# Side-chain replacements in an antibody Fv against the Srms SH2 domain

The binder covered a surface of the SH2 domain of mouse tyrosine-protein kinase Srms that ran from an arginine-bearing helix, past a serine-rich loop and across a β-sheet, to the loops beyond. All structures were model-generated, and their evaluation supplied the binding outcomes, so nothing here was measured.

Target sequence: WYFSGISRAQAQQLLLSPANAPGAFLIRPSESSIGGYSLSVRAQAKVCHYRICMAPSGSLYLQEGQLFPSLDALLAYYKTNWKLIQNPLLQPC

Starting Fv: VH: EVQLQQSGPELVKPGASVKMSCKASGYTFTYDAVNWVKQSHGKSLEWIGRINPGSGKTFYNQKFKGKATLTVDKSSRTAHMELRSLTSADSALYFCVREILRTEDGMDYWGQGTTVTVSS VL: DILLTQSPAILSVSPGERVSFSCRASQSVYEHLHWYQQRTNGSPRLVIKYASELASGIPSRFSGSGSGTDFTLSINSVESEDIADYYCQQAYGFPYTFGGGTKLEIK

Predicted complex (target, then binder):
Amino acid sequence: WYFSGISRAQAQQLLLSPANAPGAFLIRPSESSIGGYSLSVRAQAKVCHYRICMAPSGSLYLQEGQLFPSLDALLAYYKTNWKLIQNPLLQPC
Amino acid sequence: EVQLQQSGPELVKPGASVKMSCKASGYTFTYDAVNWVKQSHGKSLEWIGRINPGSGKTFYNQKFKGKATLTVDKSSRTAHMELRSLTSADSALYFCVREILRTEDGMDYWGQGTTVTVSS
Amino acid sequence: DILLTQSPAILSVSPGERVSFSCRASQSVYEHLHWYQQRTNGSPRLVIKYASELASGIPSRFSGSGSGTDFTLSINSVESEDIADYYCQQAYGFPYTFGGGTKLEIK
């Protein structure tokens, strides 16, 4: 699910491919110098992009107050608690 | 409906401080950042900084460190900016701006602006 | 700081003409460039996000293109309501910076 060499636009093209269905997702590093990661999720007819922030401790989050020690832990949580992102995480791209 | 209601115009003397407010409604205040932007009479726009209302964490443009202080009051869903040691160069229109943190959507909603006039 | 240079300072066009606004960055910002419209006495309004994506509620006559250092905002058939100042802004890194703006006039 981790794509280290793709842009936001490339992630959109990949996830909108007919080979993918709603719930397909990937994580990519942020291209910005601010850092962090992005979670890209295929919805019905579009791709949604969510900012994964990094706390000073190195912990990761989508929403302040819900911290994760790793990307794997974050994904596991949002697979069952996907209300915030409004799209289930069903399968890796 | 999203709204950012900014406090009214300020007429202040050189050397004084001013604290302006930006009251948010129509969204969950702690989910999205508040940015502050200065617009000078020549139409130039300068980013002052950003505050994350959930944590109170701030990011400042180095040019405004020591000049501006950003804070939030979660209970009133209000962001504040204090400008200190005012000079005529600080006379400008100041916007608060929502930035959606959960998505990569930029600064999508701007308040109406607060005019600060520094006069002798 | 990342410098954004907008040119020209003023665009004068007739109604119905295509117009293009230029923004150049002093270093690559990838696609992290946004465009804002500010009408006289108004607040800025997001028009294009991420170089090419139309913001919510913005007419389809607006489009954006570019990546890296060179970016373009276009209006394919200018209407009188499009008279405004237009600004580019980068969100690649802190501090966020804005271009100096381009004024659109109808003549």
């Amino acid at each position: 699910w981790y794509f280290s060499g793709i842009s936001r636009a490339q992630a959109q093209q990949l996830l909108l491919s007919p080979a993918n269905a709603p719930g397909a997702f990937l994580i990519r590093p942020s291209e910005s110098s601010i850092g962090g990661y992005s979670l890209s999720v295929r919805a019905q007819a579009k791709v949604c992009h969510y900012r994964i922030c990094m706390a000073p401790s190195g912990s990761l989050y989508l929403q302040e107050g819900q911290l994760f020690p790793s990307l794997d832990a974050l994904l596991a949580y949002y697979k069952t608690n996907w209300k915030l992102i409004q799209n289930p995480l069903l399968q890796p791209c | 409906e999203v709204q950012l209601q900014q406090s009214g115009p300020e007429l202040v003397k050189p050397g004084a401080s001013v604290k302006m407010s930006c009251k948010a409604s129509g969204y969950t205040f702690t989910y999205d950042a508040v940015n502050w932007v200065k617009q000078s009479h020549g139409k130039s726009l300068e980013w002052i900084g950003r505050i994350n209302p959930g944590s109170g964490k701030t990011f400042y443009n180095q040019k405004f460190k020591g000049k501006a202080t950003l804070t939030v009051d979660k209970s009133s869903r209000t962001a504040h900016m204090e400008l200190r040691s005012l000079t005529s160069a600080d006379s400008a229109l100041y916007f608060c701006v929502r930035e959606i943190l959960r998505t990569e959507d930029g600064m999508d909603y701007w308040g109406q602006g607060t005019t600060v006039t520094v006069s002798s | 700081d990342i410098l954004l240079t907008q040119s020209p300072a003023i665009l004068s066009v007739s109604p119905g003409e295509r117009v293009s606004f230029s923004c150049r960055a002093s270093q690559s910002v990838y696609e992290h460039l946004h465009w804002y419209q500010q009408r006289t006495n108004g607040s800025p309004r997001l028009v294009i996000k991420y170089a090419s994506e139309l913001a919510s509620g913005i007419p389809s006559r607006f489009s954006g293109s570019g990546s890296g250092t060179d970016f373009t905002l276009s209006i394919n058939s200018v209407e009188s309501e499009d008279i405004a100042d237009y600004y580019c802004q980068q969100a690649y890194g802190f501090p966020y910076t804005f271009g100096g703006g381009t004024k659109l006039e109808i003549k």

Residues are numbered sequentially along each chain, without an antibody numbering scheme. Each variant was made from, and compared with, the baseline, meaning the best design up to that point.

## CDR-H3 and the central sheet

Versus the starting baseline, heavy-chain E99R was predicted to bind worse. The glutamate had formed a salt bridge with target R51. The variant could not be placed reliably, but setting one arginine against another was a plausible cause.

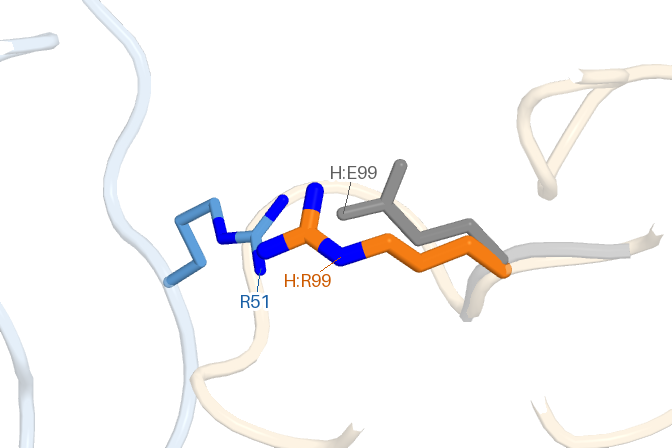
Heavy-chain E99R, overlaid on the earlier pose near target R51, with the old side chain gray, the new one orange and target residues blue, as in all close-ups. Throughout, dashed lines are the polar contacts of just the one model drawn; a bond that most other predictions lack is treated as absent in the text.

Against the baseline, heavy-chain R102L likely won on predicted binding, and it was carried forward. The arginine had touched target L84 and made a backbone hydrogen bond with target R51. Leucine kept these contacts and also packed against target Y50 and L62, suggesting that this hydrophobic patch suited a compact nonpolar side chain.

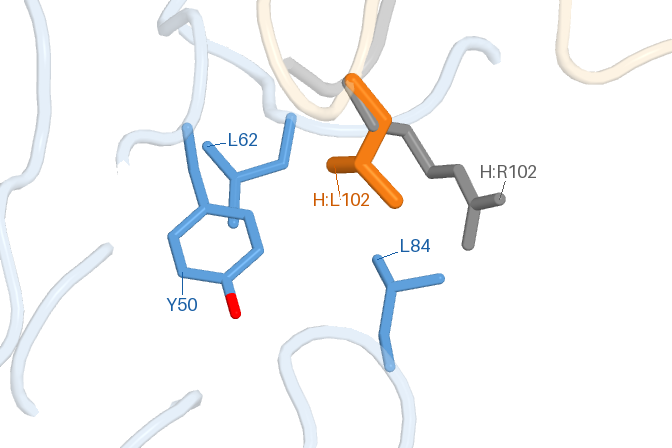
Heavy-chain R102L with target Y50, L62 and L84.

## The flanking loops and the sheet

With heavy-chain S55Y, the binder was expected to bind about as strongly, so the baseline stood. Serine's hydrogen bonding to target E64 gave way to tyrosine packing on target A55, P56, Y61 and E64, apparently an even trade.

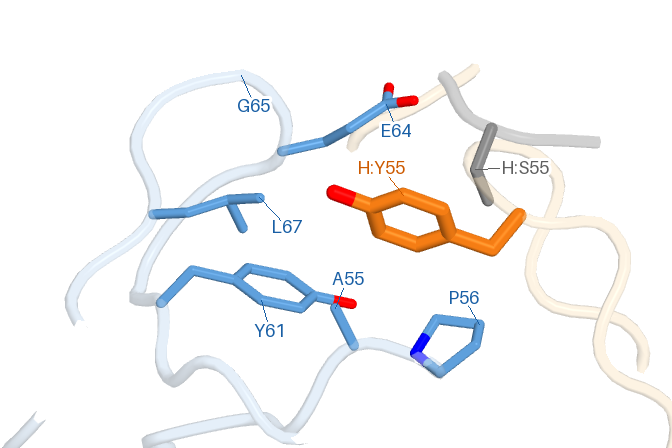
Heavy-chain S55Y with target A55, P56, Y61 and E64.

Versus the baseline, light-chain Y30H/E31N/H32R was predicted to bind far worse. In CDR-L1, Y30 had rested on target E31, light-chain E31 had bonded to the backbone of target R8, and H32 had grazed target E31 and S32. No dependable pose emerged to explain the loss.

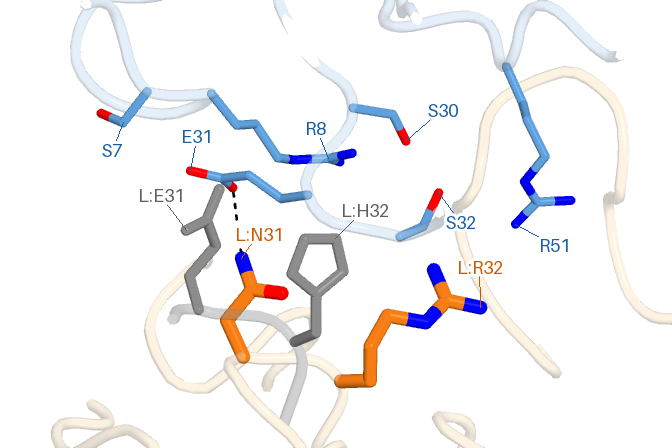
Light-chain E31N/H32R with target R8, E31 and S32.

Against the baseline, heavy-chain S55Y/E104Y likely came out ahead in predicted binding, and both replacements were kept. Position 104 gave up salt bridges with target R8 and R28, but tyrosine retained the hydrogen bond to target S38 and extended the packing from target Y50 and R51 to S38 and H49. Y55 lay against target P56 and Y61. Because S55Y alone had tied, E104Y was the probable source of the gain.

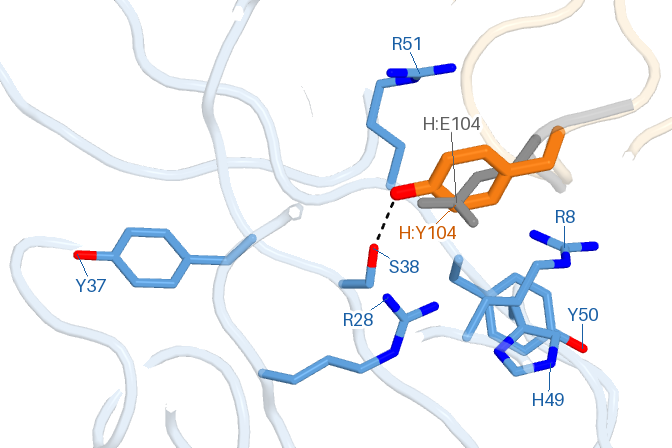
Heavy-chain E104Y with target R8, R28, S38, H49, Y50 and R51.

Given heavy-chain Y104A and light-chain Y30R, the binder was expected to bind much less strongly. Alanine touched only target R51, abandoning target S38, H49 and Y50. The arginine added a salt bridge to the existing contact with target E31. The vacated sheet site seemed the likelier cause, although neither replacement was isolated.

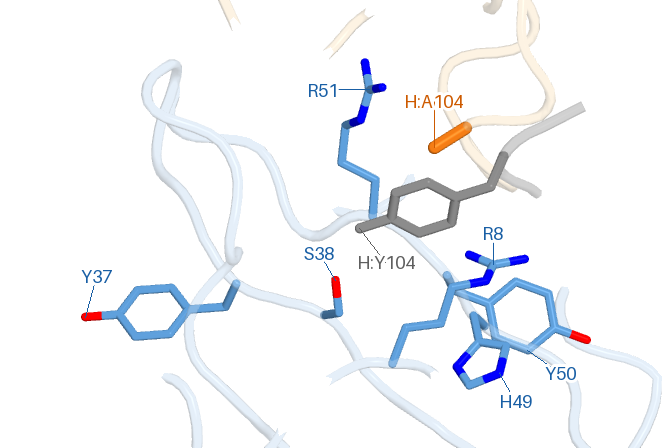
Heavy-chain Y104A with target S38, H49, Y50 and R51.

Versus the baseline, heavy-chain Y31N/L101Y/L102Y was predicted to bind far worse. Y31 had contacted target Q63, while the leucines had bonded through their backbones to target R51, with L102 on the hydrophobic patch. Adjacent tyrosines may have crowded the sheet, but no reliable structure was available to show this.

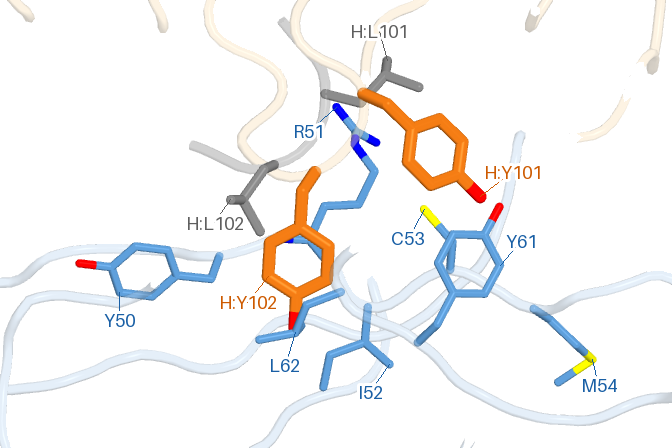
Heavy-chain L101Y/L102Y, overlaid on the earlier pose near target Y50, R51, C53 and L62.

Against the baseline, light-chain E31D/F94L/Y96F likely won on predicted binding and became the new baseline. D31 exchanged a hydrogen bond to the backbone of target R8 for a salt bridge with that arginine, while remaining near the like-charged target E31. In CDR-L3, L94 stayed on target I34 and gained a backbone hydrogen bond to target S33, and F96 packed on I34, which tyrosine had only brushed. Charge pairing and nonpolar packing may each have contributed.

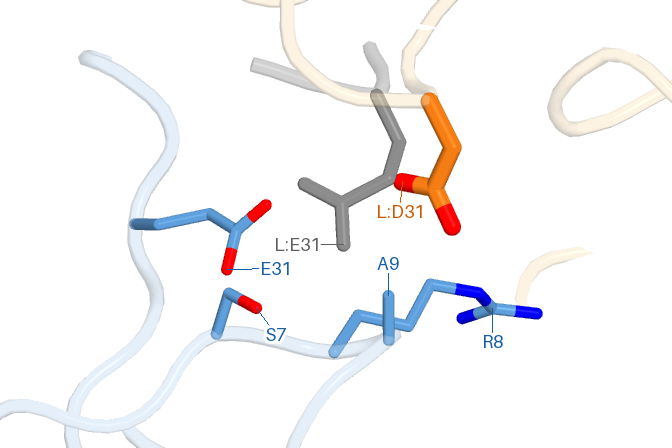
Light-chain E31D with target R8, A9 and E31.

## The heavy-chain footprint

With heavy-chain N52R, the binder was expected to bind about as strongly, and the replacement was not kept. Asparagine had hydrogen-bonded to target Y61, whereas arginine only skimmed target C53 and Y61. The heavy-chain E99 salt bridge to target R51 also disappeared, so the contacts did not readily explain the tie.

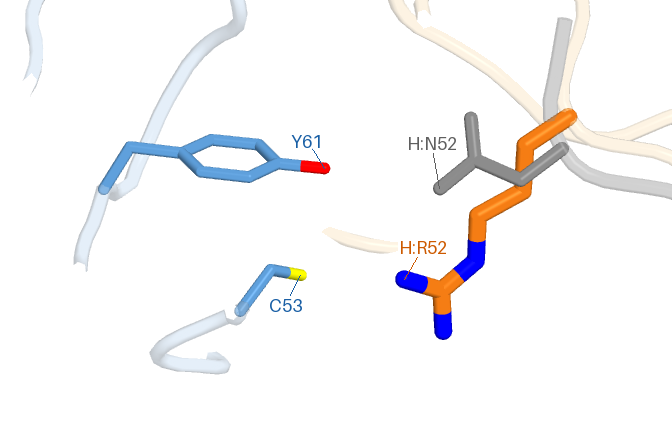
Heavy-chain N52R with target C53 and Y61.

Versus the baseline, heavy-chain Y31W/T103R was predicted to bind far worse. Tyrosine had packed on target Q63 and E64, but tryptophan scarcely reached Q63. R103 preserved threonine's contact with target Y50 while bringing positive charge near target K46. Lost packing, repulsion or both could have been responsible.

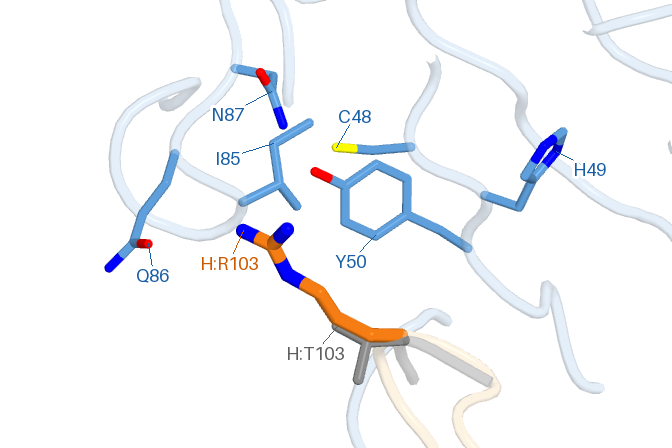
Heavy-chain T103R with target H49, Y50 and Q86.

Against the baseline, heavy-chain Y104K likely lost heavily on predicted binding. Tyrosine had bonded to target S38 and covered target H49, Y50 and R51. The lysine variant had no trustworthy pose, but a cation was presumably ill suited to an arginine-lined site that had accepted glutamate and tyrosine.

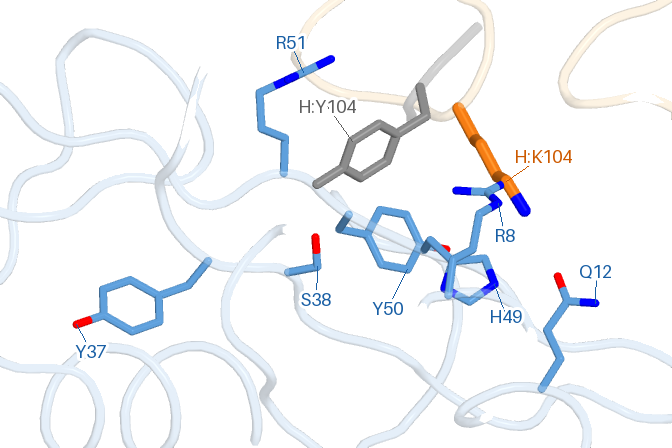
Heavy-chain Y104K, overlaid on the earlier pose near target R8, S38, H49, Y50 and R51.

## The interface rim

Given heavy-chain G54L and light-chain Y50P/Y92F, the binder was expected to bind much less strongly. L54 pressed on target E64, which glycine had hardly touched, and heavy-chain T30 lost its hold on that glutamate. P50 still contacted target R8. F92 remained on target E31 and S32 but lacked the backbone hydrogen bonding that Y92 had made to target S33. Blame could not be assigned to one replacement.

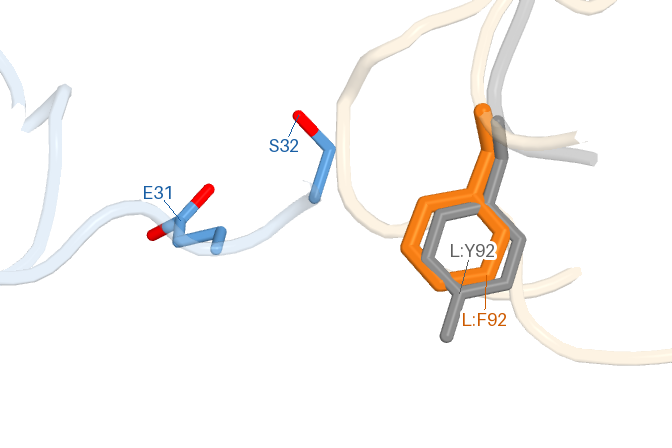
Light-chain Y92F with target E31 and S32, the old binder overlaid on the new pose.

Versus the baseline, light-chain Y30S/H32N was predicted to bind better, and it was adopted. Position 30 traded packing on target S7 for a hydrogen bond to target E31. Position 32 gave up its own bond and packing with that glutamate, and lightly touched target S32. Smaller polar residues may have fitted this loop more comfortably, though the contacts showed no obvious net gain.

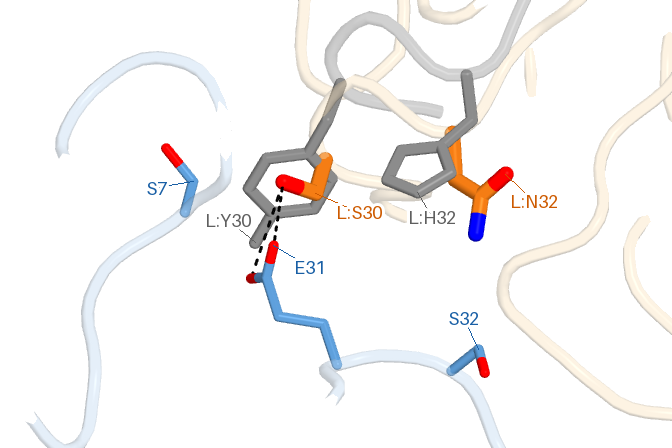
Light-chain Y30S/H32N with target S7, E31 and S32.

## CDR-H2 and its neighbours

Against the baseline, heavy-chain Y55L likely lost by a wide margin in predicted binding. Leucine kept the packing on target A55, Y61, E64 and L67 and bonded to Y61 through its backbone, but tyrosine's hydrogen bond to the backbone of target G65 was gone. Heavy-chain N52 also lost its bond to target Y61. Nonpolar packing alone appeared insufficient here.

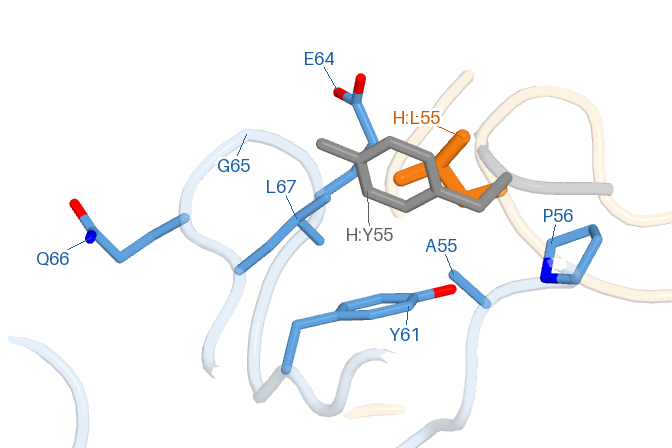
Heavy-chain Y55L with target A55, Y61, E64, G65 and L67.

With heavy-chain Y55F/L101I, the binder was expected to bind less strongly. Phenylalanine, lacking the hydroxyl, lost the bond to target G65 and shifted its packing from target L67 to P56. Isoleucine kept the backbone bond to target R51 but not leucine's packing on target R51 and C53. Either loss could have mattered.

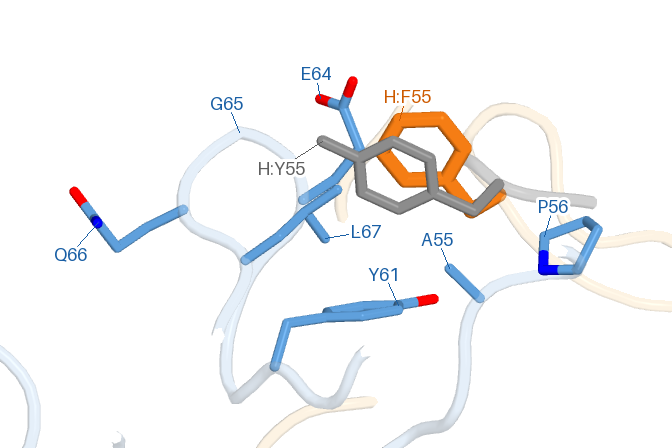
Heavy-chain Y55F with target P56, Y61, G65 and L67.

Versus the baseline, heavy-chain G54N/L102W with light-chain Y92F was predicted to bind far worse. N54 bonded to target E64, while heavy-chain T30 again lost contact with it. W102 stayed on target Y50 and L84 but touched Q63 in place of L62, perhaps being too bulky for the patch. F92 kept a backbone bond to target S33 but left target E31. The effects were not separable.

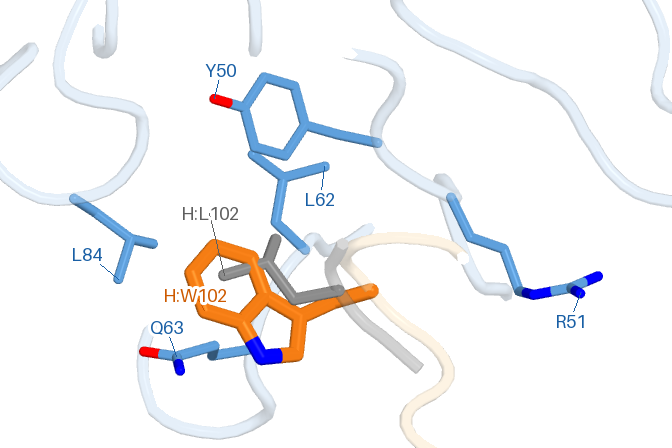
Heavy-chain L102W with target Y50, L62, Q63 and L84.

Against the baseline, heavy-chain Y55D/T58I/D108I likely won on predicted binding, and the whole set was kept. Aspartate relinquished target E64, G65 and L67, but hydrogen-bonded to target Y61 and packed on A55, P56 and Y61. Heavy-chain K57 newly engaged target P56 and the backbone of target M54. Positions 58 and 108 made no persistent target contact before or after. The rearranged CDR-H2 contacts offered an explanation, though indirect effects of the isoleucines remained possible.

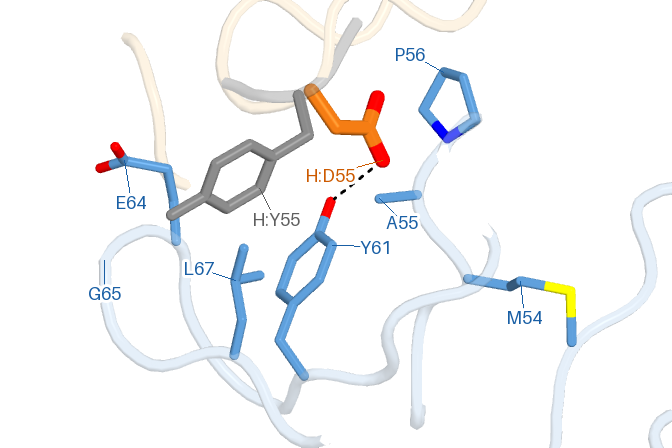
Heavy-chain Y55D with target M54, A55, P56 and Y61.

Given heavy-chain N52T/F59E/L101F, the binder was expected to bind much less strongly. T52 lost asparagine's bond to target Y61, and E59 lost phenylalanine's packing on target I34. F101 still touched target R51 but without the backbone hydrogen bond. Since N52R had shed the Y61 bond and still tied, that loss alone seemed an unlikely cause.

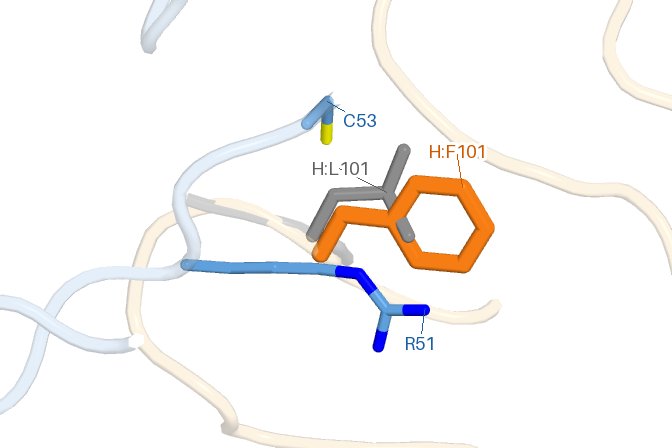
Heavy-chain L101F with target R51 and C53.

## The resulting design

The best design carried heavy-chain S55D/T58I/R102L/E104Y/D108I and light-chain Y30S/E31D/H32N/F94L/Y96F. It was predicted to bind far better than the starting Fv, with a confidently modelled interface.

Final Fv: VH: EVQLQQSGPELVKPGASVKMSCKASGYTFTYDAVNWVKQSHGKSLEWIGRINPGDGKIFYNQKFKGKATLTVDKSSRTAHMELRSLTSADSALYFCVREILLTYDGMIYWGQGTTVTVSS VL: DILLTQSPAILSVSPGERVSFSCRASQSVSDNLHWYQQRTNGSPRLVIKYASELASGIPSRFSGSGSGTDFTLSINSVESEDIADYYCQQAYGLPFTFGGGTKLEIK

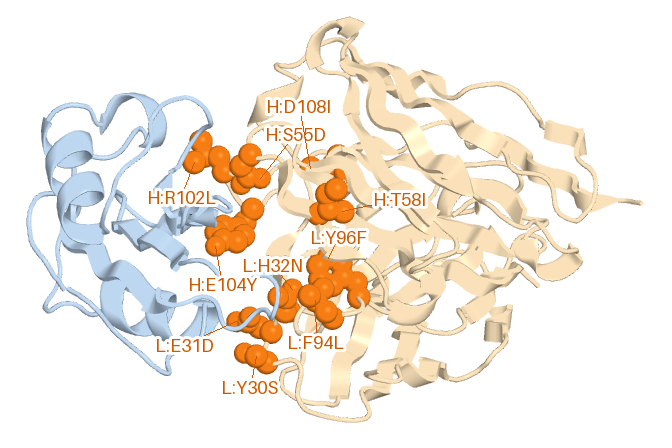
The whole final complex, with the target pale blue, the binder pale orange and side chains that differ from the start as orange spheres.

## What the target wants from a binder

The predictions favored an interface centred on CDR-H3. Heavy-chain 102 was best as leucine against target Y50, L62 and L84, and heavy-chain 104 as tyrosine, covering the sheet and bonding to target S38. Heavy-chain E99 supplied a countercharge to target R51, whose neighbourhood was also held by backbone bonds from heavy-chain L101 and L102.

At the edges, the predictions favored a side chain capable of hydrogen bonding at heavy-chain 55, with aspartate in the best combination. Sets of replacements supported, without isolating them, small polar residues at light-chain 30 and 32, aspartate at light-chain 31, and leucine and phenylalanine at light-chain 94 and 96 against target I34.

The clearest things to avoid were positive charge at heavy-chain 99 or 104 and leucine at heavy-chain 55. Larger residues at heavy-chain 54, aromatic rings at heavy-chain 101 or 102, and light-chain Y92F appeared only in combinations with much weaker predicted binding, so they warrant caution, although their individual effects remained unknown.